Target, a DNA-binding NarL/FixJ family response regulator from Actinomycetes (possibly a single domain): MASLTERETEVLACLGEGMTNGQIAGRLCLSEATVKGHVSRLLEKLGCDNRTRAGLLAYEAGLR

Starting antibody Fv: VH: EVQLVESGGGVVQPGRSLRLSCAASEFTENDLGTHWVRQAPGKGLEWVALIGQVYGNTYYADSVKGRFTISRDNSKNTLYLQMNSLRAEDTAVYYCARSVIIDDDTGRYMSVWGQGTTVTVSS VL: EIVMTQSPAFMSATPGDKVNISCKASQDIDDFLNWYQQKPGEAAIFIIQEVSTLQPGISPRFSGSGYGTDFTLTINNIESEDAAYYFCLQRKNFPRTFGGGTKVEIK

Predicted starting complex, target first:
């Protein structure tokens, strides 16, 4: 996780909780469009297809 | 501005190996994911492989799985594609592509492509 | 793997026309659909991210729509410089897959 920004880490944590973009937007005080951009960027950075795979990858990395 | 330059293409016989390189014009912490895409003569685009920036996880098209290996040398900011057991159907122009952050506040990113390097597999 | 089917494979347009290019996925890909433009002998250019988000430097004449399995790239007021191949790409699942492409010619 050292290469993730603070914002990226916050978004990843929300994805791990199964939150929607609207829920993340509310929690982080962002628009849904902005949240969508961060989720898309995070998926690309992690090399993941979707939110579920990103959460699993982060969980597996965190357990080690 | 980030520019990508592919190299290592050439003409080889079936069964041989080649290693493609993709060098970035500058090192940047804004790089996200990097991948290879190929295009056979007169054909459409085919995604080949991707390597994740954070965990180094790799993914391959079924047509190349087990024969090609994508890797990255962070010290040289260079992406590689090791191509083993080459076949005539691997003949293509190979492009590298990199996703780059364009707006940290919104999380938007863009994809930058190189000009390509040509691989020809023929006997 | 998810099969992406583009239609039409080929079209001819007159400057000023509105052009629609269809891309259909063999299974639900939500909005994980990108569009690329490729002129002959050149690398592709990323034009639209995730259905409708226009990339920097791309003309606002380009727009996109759709969700799930049916997607459309629209070129309004088409110009001669828009003559190219257009490809969709799904990134919902690995392997990522492109559509077969649509060649657009301008009369």

The site comprised helical target residues E6–E8, much of A33–L46, R53 and L57, together with loops M1–T5 and G47–D49. Numbering ran sequentially along each chain. All structures and binding effects described here were computed, and none was measured. Each variant was compared with its parent, the best design at that point.

## Variant 1

Heavy-chain Y55K + light-chain F94Y altered CDR-H2 and CDR-L3. Neither original residue had assignable contacts, because the starting antibody could not be placed reliably on the target. The variant ranked lower and was discarded. Its placement was also uncertain, leaving no structural explanation.

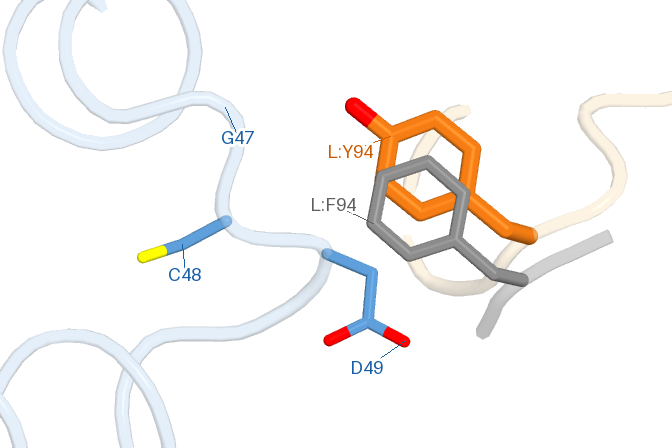
Light-chain F94Y near target G47, C48 and D49, with the old side chain gray, the new one orange and target residues blue. Here and below, any dashes link polar atoms that lie close in one sampled model; the text follows the consensus of the predictions, so the two can differ.

## Variant 2

Light-chain F94W enlarged the same phenylalanine, whose contacts were undefined. The replacement was predicted to boost binding and was carried forward. A defined pose emerged, with the tryptophan against target E44 and D49. Its broader ring probably supplied enough surface to anchor CDR-L3.

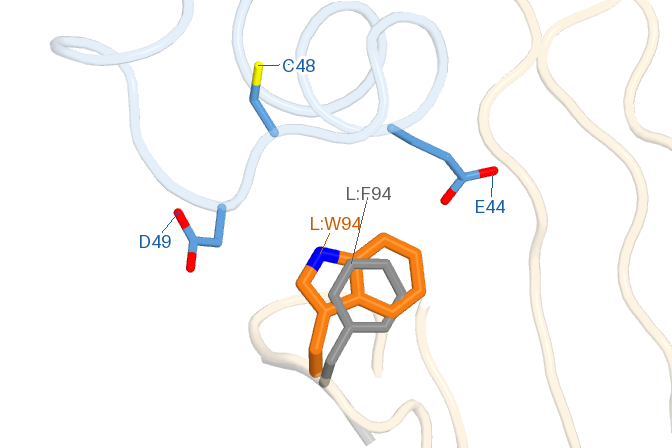
Light-chain F94W with target E44, C48 and D49, the old binder superimposed on the new pose.

## Variant 3

Light-chain F32Y added a hydroxyl to a CDR-L1 ring resting on target K36 and S40. It was inferior by the score. The tyrosine kept both contacts and hydrogen-bonded to the K36 backbone, but that bond may not have repaid the cost of stripping water from the hydroxyl.

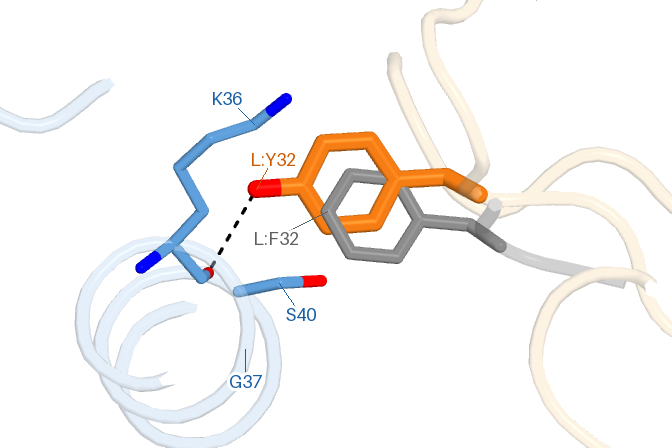
Light-chain F32Y beside target K36, G37 and S40.

## Variant 4

Heavy-chain L32D + D105E changed a CDR-H1 leucine touching target K45 and a CDR-H3 aspartate that paired with target R7 and bonded through its backbone to target H38. The variant was expected to be a far weaker binder. No reliable pose remained. Lost hydrophobic contact or a displaced salt bridge could have been responsible, but the replacements were not tested separately.

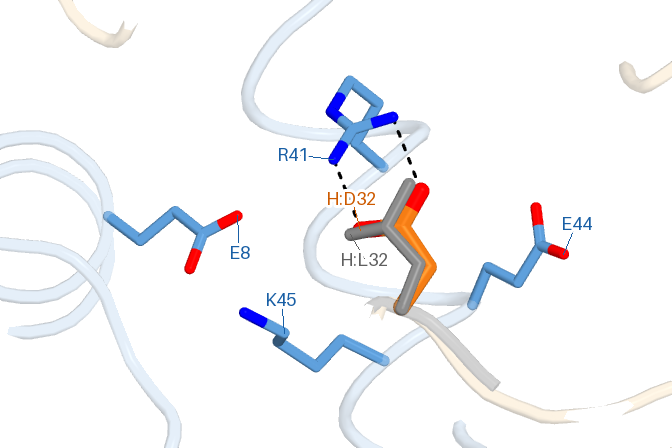
Heavy-chain L32D with target E8, R41, E44 and K45.

## Variant 5

Heavy-chain D31P replaced a CDR-H1 aspartate that only grazed target K45. The ranking was essentially unchanged, and the parent was retained. Proline made equally marginal contact, suggesting that this side chain mattered little. Nearby, heavy-chain N30 took over from E29 against target T5, while other contacts with target A2 and K45 lapsed.

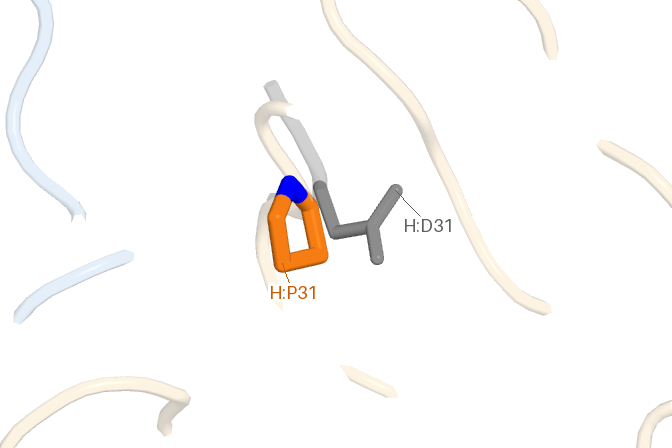
Heavy-chain D31P, with no target residue near enough to draw.

## Variant 6

Light-chain D31Q exchanged a CDR-L1 aspartate that had no persistent target contact. This variant ranked higher and became the parent. The glutamine hydrogen-bonded to the backbone of target A33 and lay against target K36, its longer, neutral side chain apparently spanning a gap that aspartate could not.

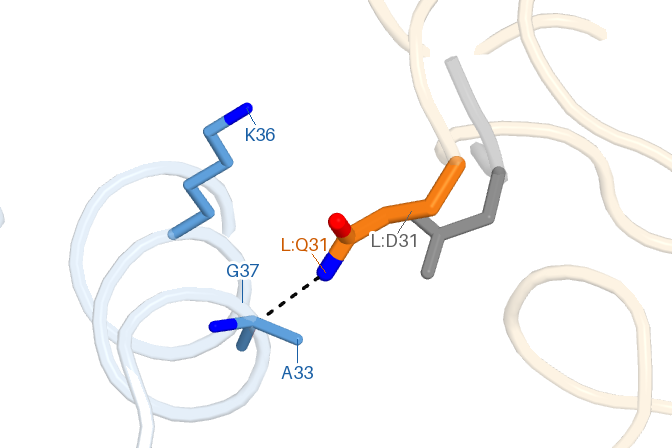
Light-chain D31Q beside target A33, K36 and G37.

## Variant 7

Heavy-chain D104E lengthened a CDR-H3 aspartate that nestled against target T5 and R7, hydrogen-bonding to T5 and the R7 backbone. It was predicted to diminish binding. Glutamate lost the bond to R7 and approached the negatively charged target E8, suggesting a poorer fit. Elsewhere, light-chain D30 gained a salt bridge to target K36, but heavy-chain L50 and T106 lost contacts.

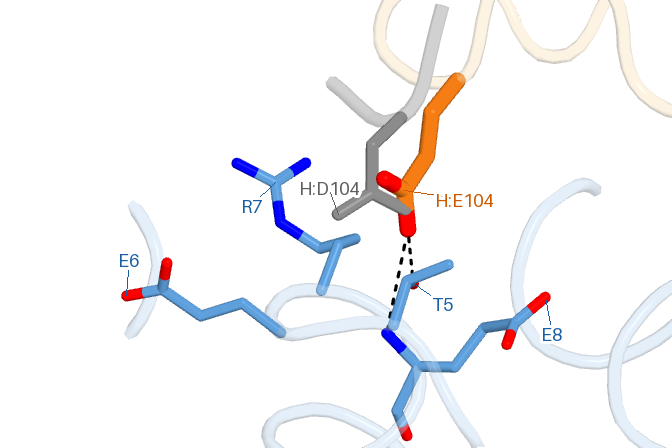
Heavy-chain D104E with target T5, E6, R7 and E8.

## Variant 8

Heavy-chain G107P replaced a CDR-H3 glycine whose backbone hydrogen-bonded to target R41. The variant ranked far lower. Proline made no lasting contact, and interactions around target E44 and K45 were rearranged. Its ring restricts the backbone and removes the amide hydrogen, which probably disrupted the loop shape that engaged R41.

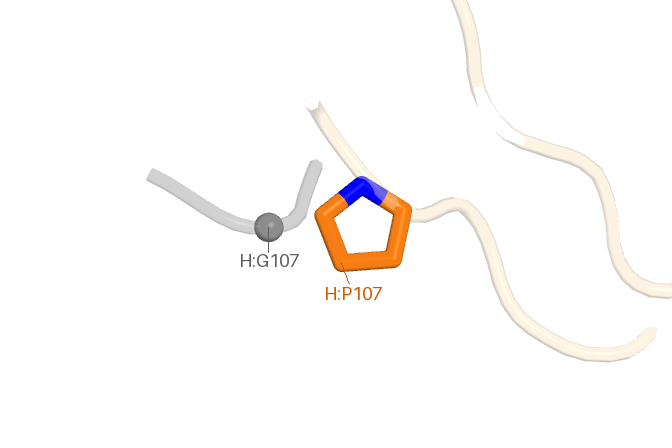
Heavy-chain G107P, the old binder superimposed on the new pose, with no target residue near enough to draw.

## Variant 9

Heavy-chain G33S + Y55I changed a CDR-H1 glycine lacking stable contacts and a CDR-H2 tyrosine lying on target L46 and L57. The pair was superior by the score, and both replacements were kept. Serine hydrogen-bonded to target E44. Isoleucine met target G47 and L57 and formed a main-chain hydrogen bond with target L46, while contacts with target K45 were redistributed. The added polar bond, a closer hydrophobic fit, or both could explain the gain.

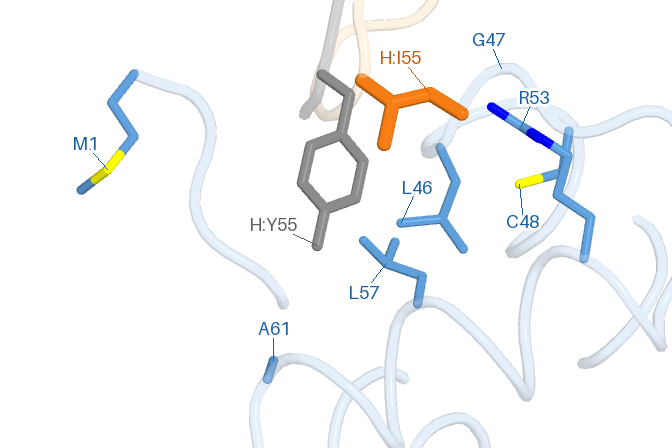
Heavy-chain Y55I among target residues including L46, G47, C48 and L57.

## Variant 10

Heavy-chain Q53D + light-chain W94F altered CDR-H2 and CDR-L3. The glutamine had touched target A2 and shared a backbone hydrogen bond with target K45, while the tryptophan had covered target E44 and D49. The combination was predicted to diminish binding sharply. The antibody could no longer be placed with confidence, and this variant alone could not show which replacement was responsible.

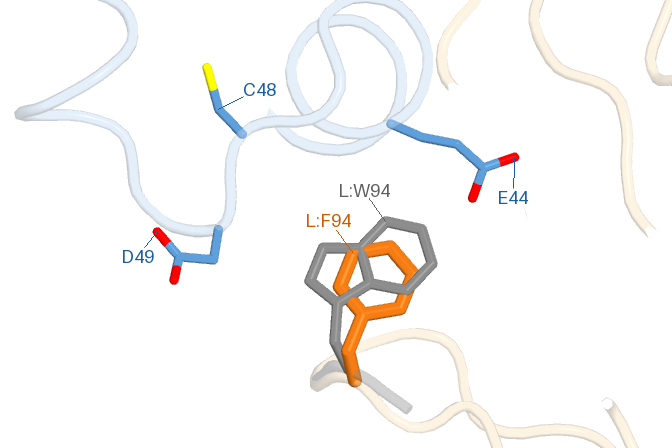
Light-chain W94F with target E44, C48 and D49, the variant superimposed on the earlier pose.

## Variant 11

Heavy-chain D104E was tried in the updated parent, where the aspartate still engaged target T5 and R7. It ranked lower. This time glutamate kept those contacts and added a bond to the target E6 backbone, but heavy-chain H35 lost its bond to target E44. Accommodating the extra length may have shifted the wider interface.

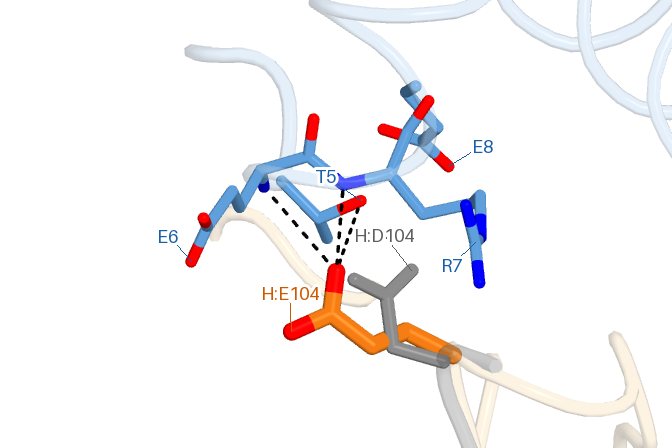
Heavy-chain D104E beside target T5, E6, R7 and E8.

## Variant 12

Light-chain W94F alone shrank the ring lying against target E44 and D49. The result was expected to be a much weaker binder. The pose again became uncertain, so this reversion sufficed to reproduce the outcome of variant 10 and supported an anchoring role for tryptophan.

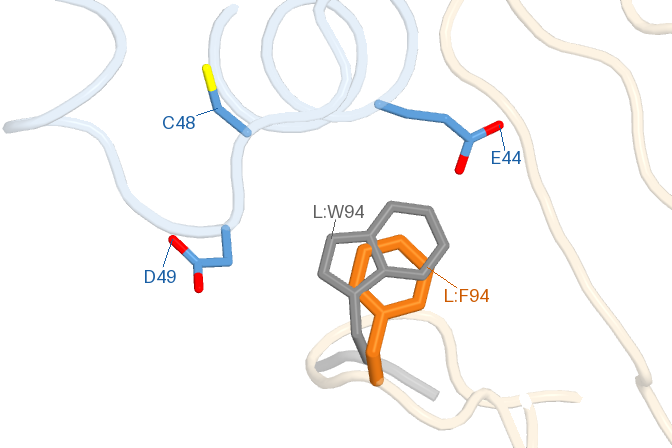
Light-chain W94F near target E44, C48 and D49, overlaid on the earlier pose.

## Variant 13

Heavy-chain V54I extended a CDR-H2 valine in contact with target L46. Predicted binding stayed about the same, and the parent stood. Isoleucine reached target A2 and L4 as well as L46, but contacts so near a potentially mobile chain end may have been worth little.

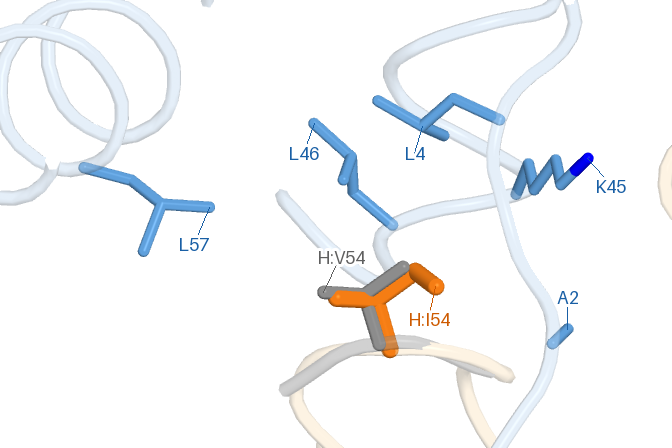
Heavy-chain V54I with target A2, L4, K45, L46 and L57.

## Variant 14

Heavy-chain D104E + G107P replaced both the aspartate bonded to target T5 and R7 and the glycine bonded to target R41. By the score, the variant was inferior. Glutamate lost the T5 hydrogen bond and neared the like charge of target E6, while proline rested on target G37 and H38 without bonding to R41. Heavy-chain D105 also lost its salt bridge to target R7, consistent with a distorted CDR-H3.

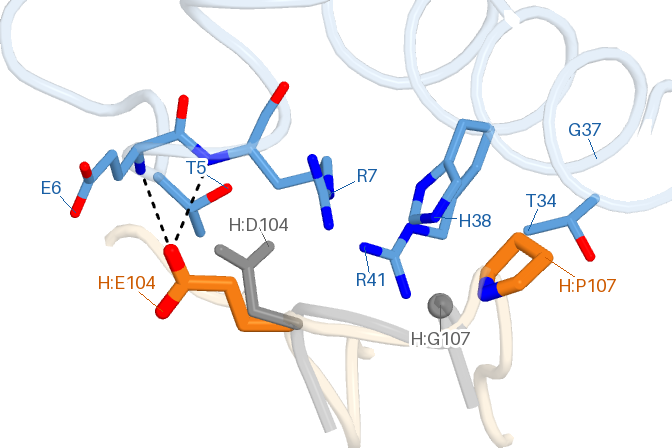
Heavy-chain D104E + G107P with target residues including T5, E6, R7, G37, H38 and R41.

## Variant 15

Heavy-chain Q53D alone replaced the glutamine that touched target A2 and bonded to the target K45 backbone. The variant ranked lower. The backbone bond survived, but the A2 contact disappeared, as did the bonds from heavy-chain H35 and I55 to target E44 and L46, respectively. The shorter, charged side chain probably seated CDR-H2 less well.

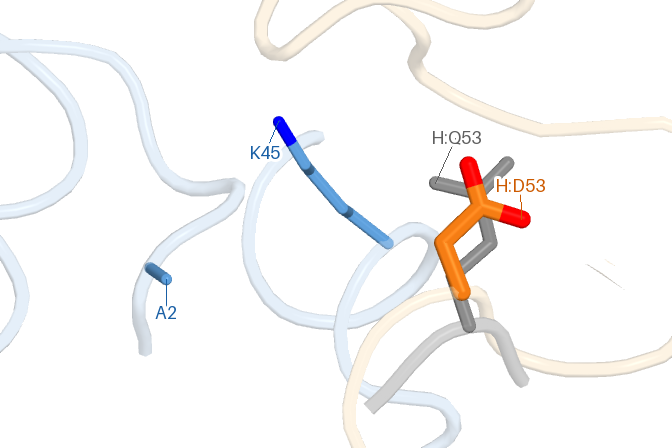
Heavy-chain Q53D beside target A2 and K45.

## Variant 16

Heavy-chain G107P was tested singly in the current parent, whose glycine still bonded to target R41. It was far inferior by the score. No dependable pose was found, again suggesting that the loop needed glycine's flexibility. The contacts did not explain why the penalty had been milder alongside heavy-chain D104E.

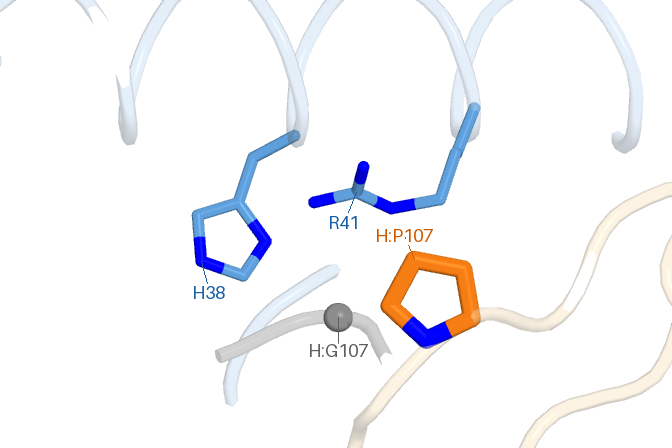
Heavy-chain G107P with target H38 and R41, overlaid on the earlier pose.

## Variant 17

Heavy-chain E29L replaced a CDR-H1 glutamate that lay against target S3 and bonded through its backbone to target K45. It was predicted to diminish binding greatly. Leucine held no consistent contact, and heavy-chain I55 lost its backbone bond to target L46. A hydrophobic residue may have suited this polar edge poorly and unsettled the neighbouring loop.

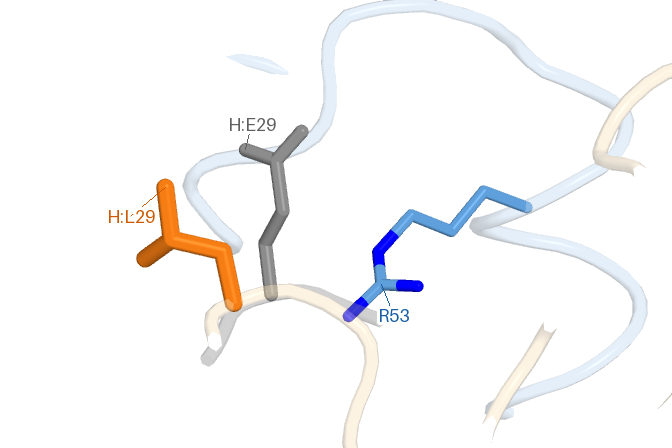
Heavy-chain E29L with target R53, the old binder superimposed on the new pose.

## Variant 18

Heavy-chain M110T + light-chain W94F changed a CDR-H3 methionine without sustained target contact and the tryptophan on target E44 and D49. The variant ranked far lower. Its pose was unresolved, but since light-chain W94F alone had the same effect, nothing could be concluded about the threonine.

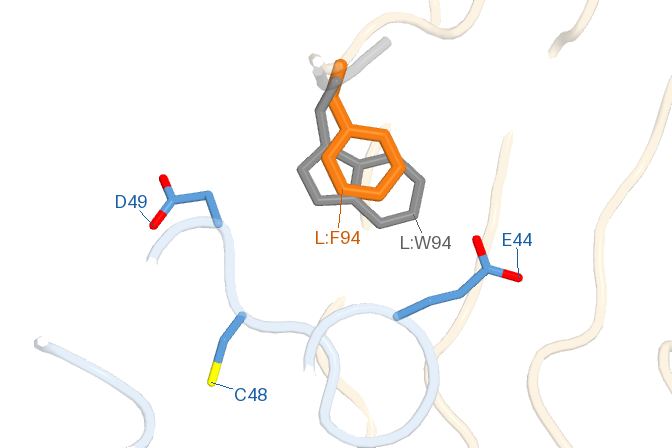
Light-chain W94F beside target E44, C48 and D49, overlaid on the earlier pose.

## The resulting design

Variant 9 was the best overall, carrying heavy-chain G33S + Y55I and light-chain D31Q + F94W. It had a confidently predicted interface and was expected to be a far stronger binder than the starting antibody.

Final sequence: VH: EVQLVESGGGVVQPGRSLRLSCAASEFTENDLSTHWVRQAPGKGLEWVALIGQVIGNTYYADSVKGRFTISRDNSKNTLYLQMNSLRAEDTAVYYCARSVIIDDDTGRYMSVWGQGTTVTVSS VL: EIVMTQSPAFMSATPGDKVNISCKASQDIDQFLNWYQQKPGEAAIFIIQEVSTLQPGISPRFSGSGYGTDFTLTINNIESEDAAYYFCLQRKNWPRTFGGGTKVEIK

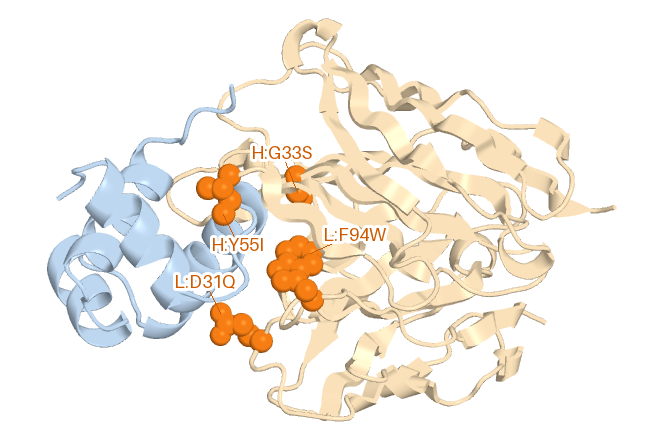
The final complex, with the target pale blue, the binder pale orange and side chains differing from the start as orange spheres.

The predictions most clearly favored tryptophan at light-chain 94, lying over target E44 and D49. They surrounded E44 with complementary partners: salt bridges from light-chain R91 and R96, and hydrogen bonds from heavy-chain S33 and H35. Target R7 and R41 were met by acids, heavy-chain D105 and light-chain E50, respectively. Near target K36, glutamine was preferred at light-chain 31 and phenylalanine at light-chain 32.

In the heavy chain, the predictions favored a short aspartate at 104, a flexible glycine at 107, and the long polar side chains of E29 and Q53 near the target's N-terminus. Branched hydrophobic residues at heavy-chain 54 and 55 suited the patch around target L46 and L57, although isoleucine at 55 was introduced only together with serine at 33. The changes to avoid were a smaller ring at light-chain 94, a hydroxyl at light-chain 32, and heavy-chain E29L, Q53D, D104E, G107P and L32D + D105E. Extra contacts alone did not ensure better predicted binding.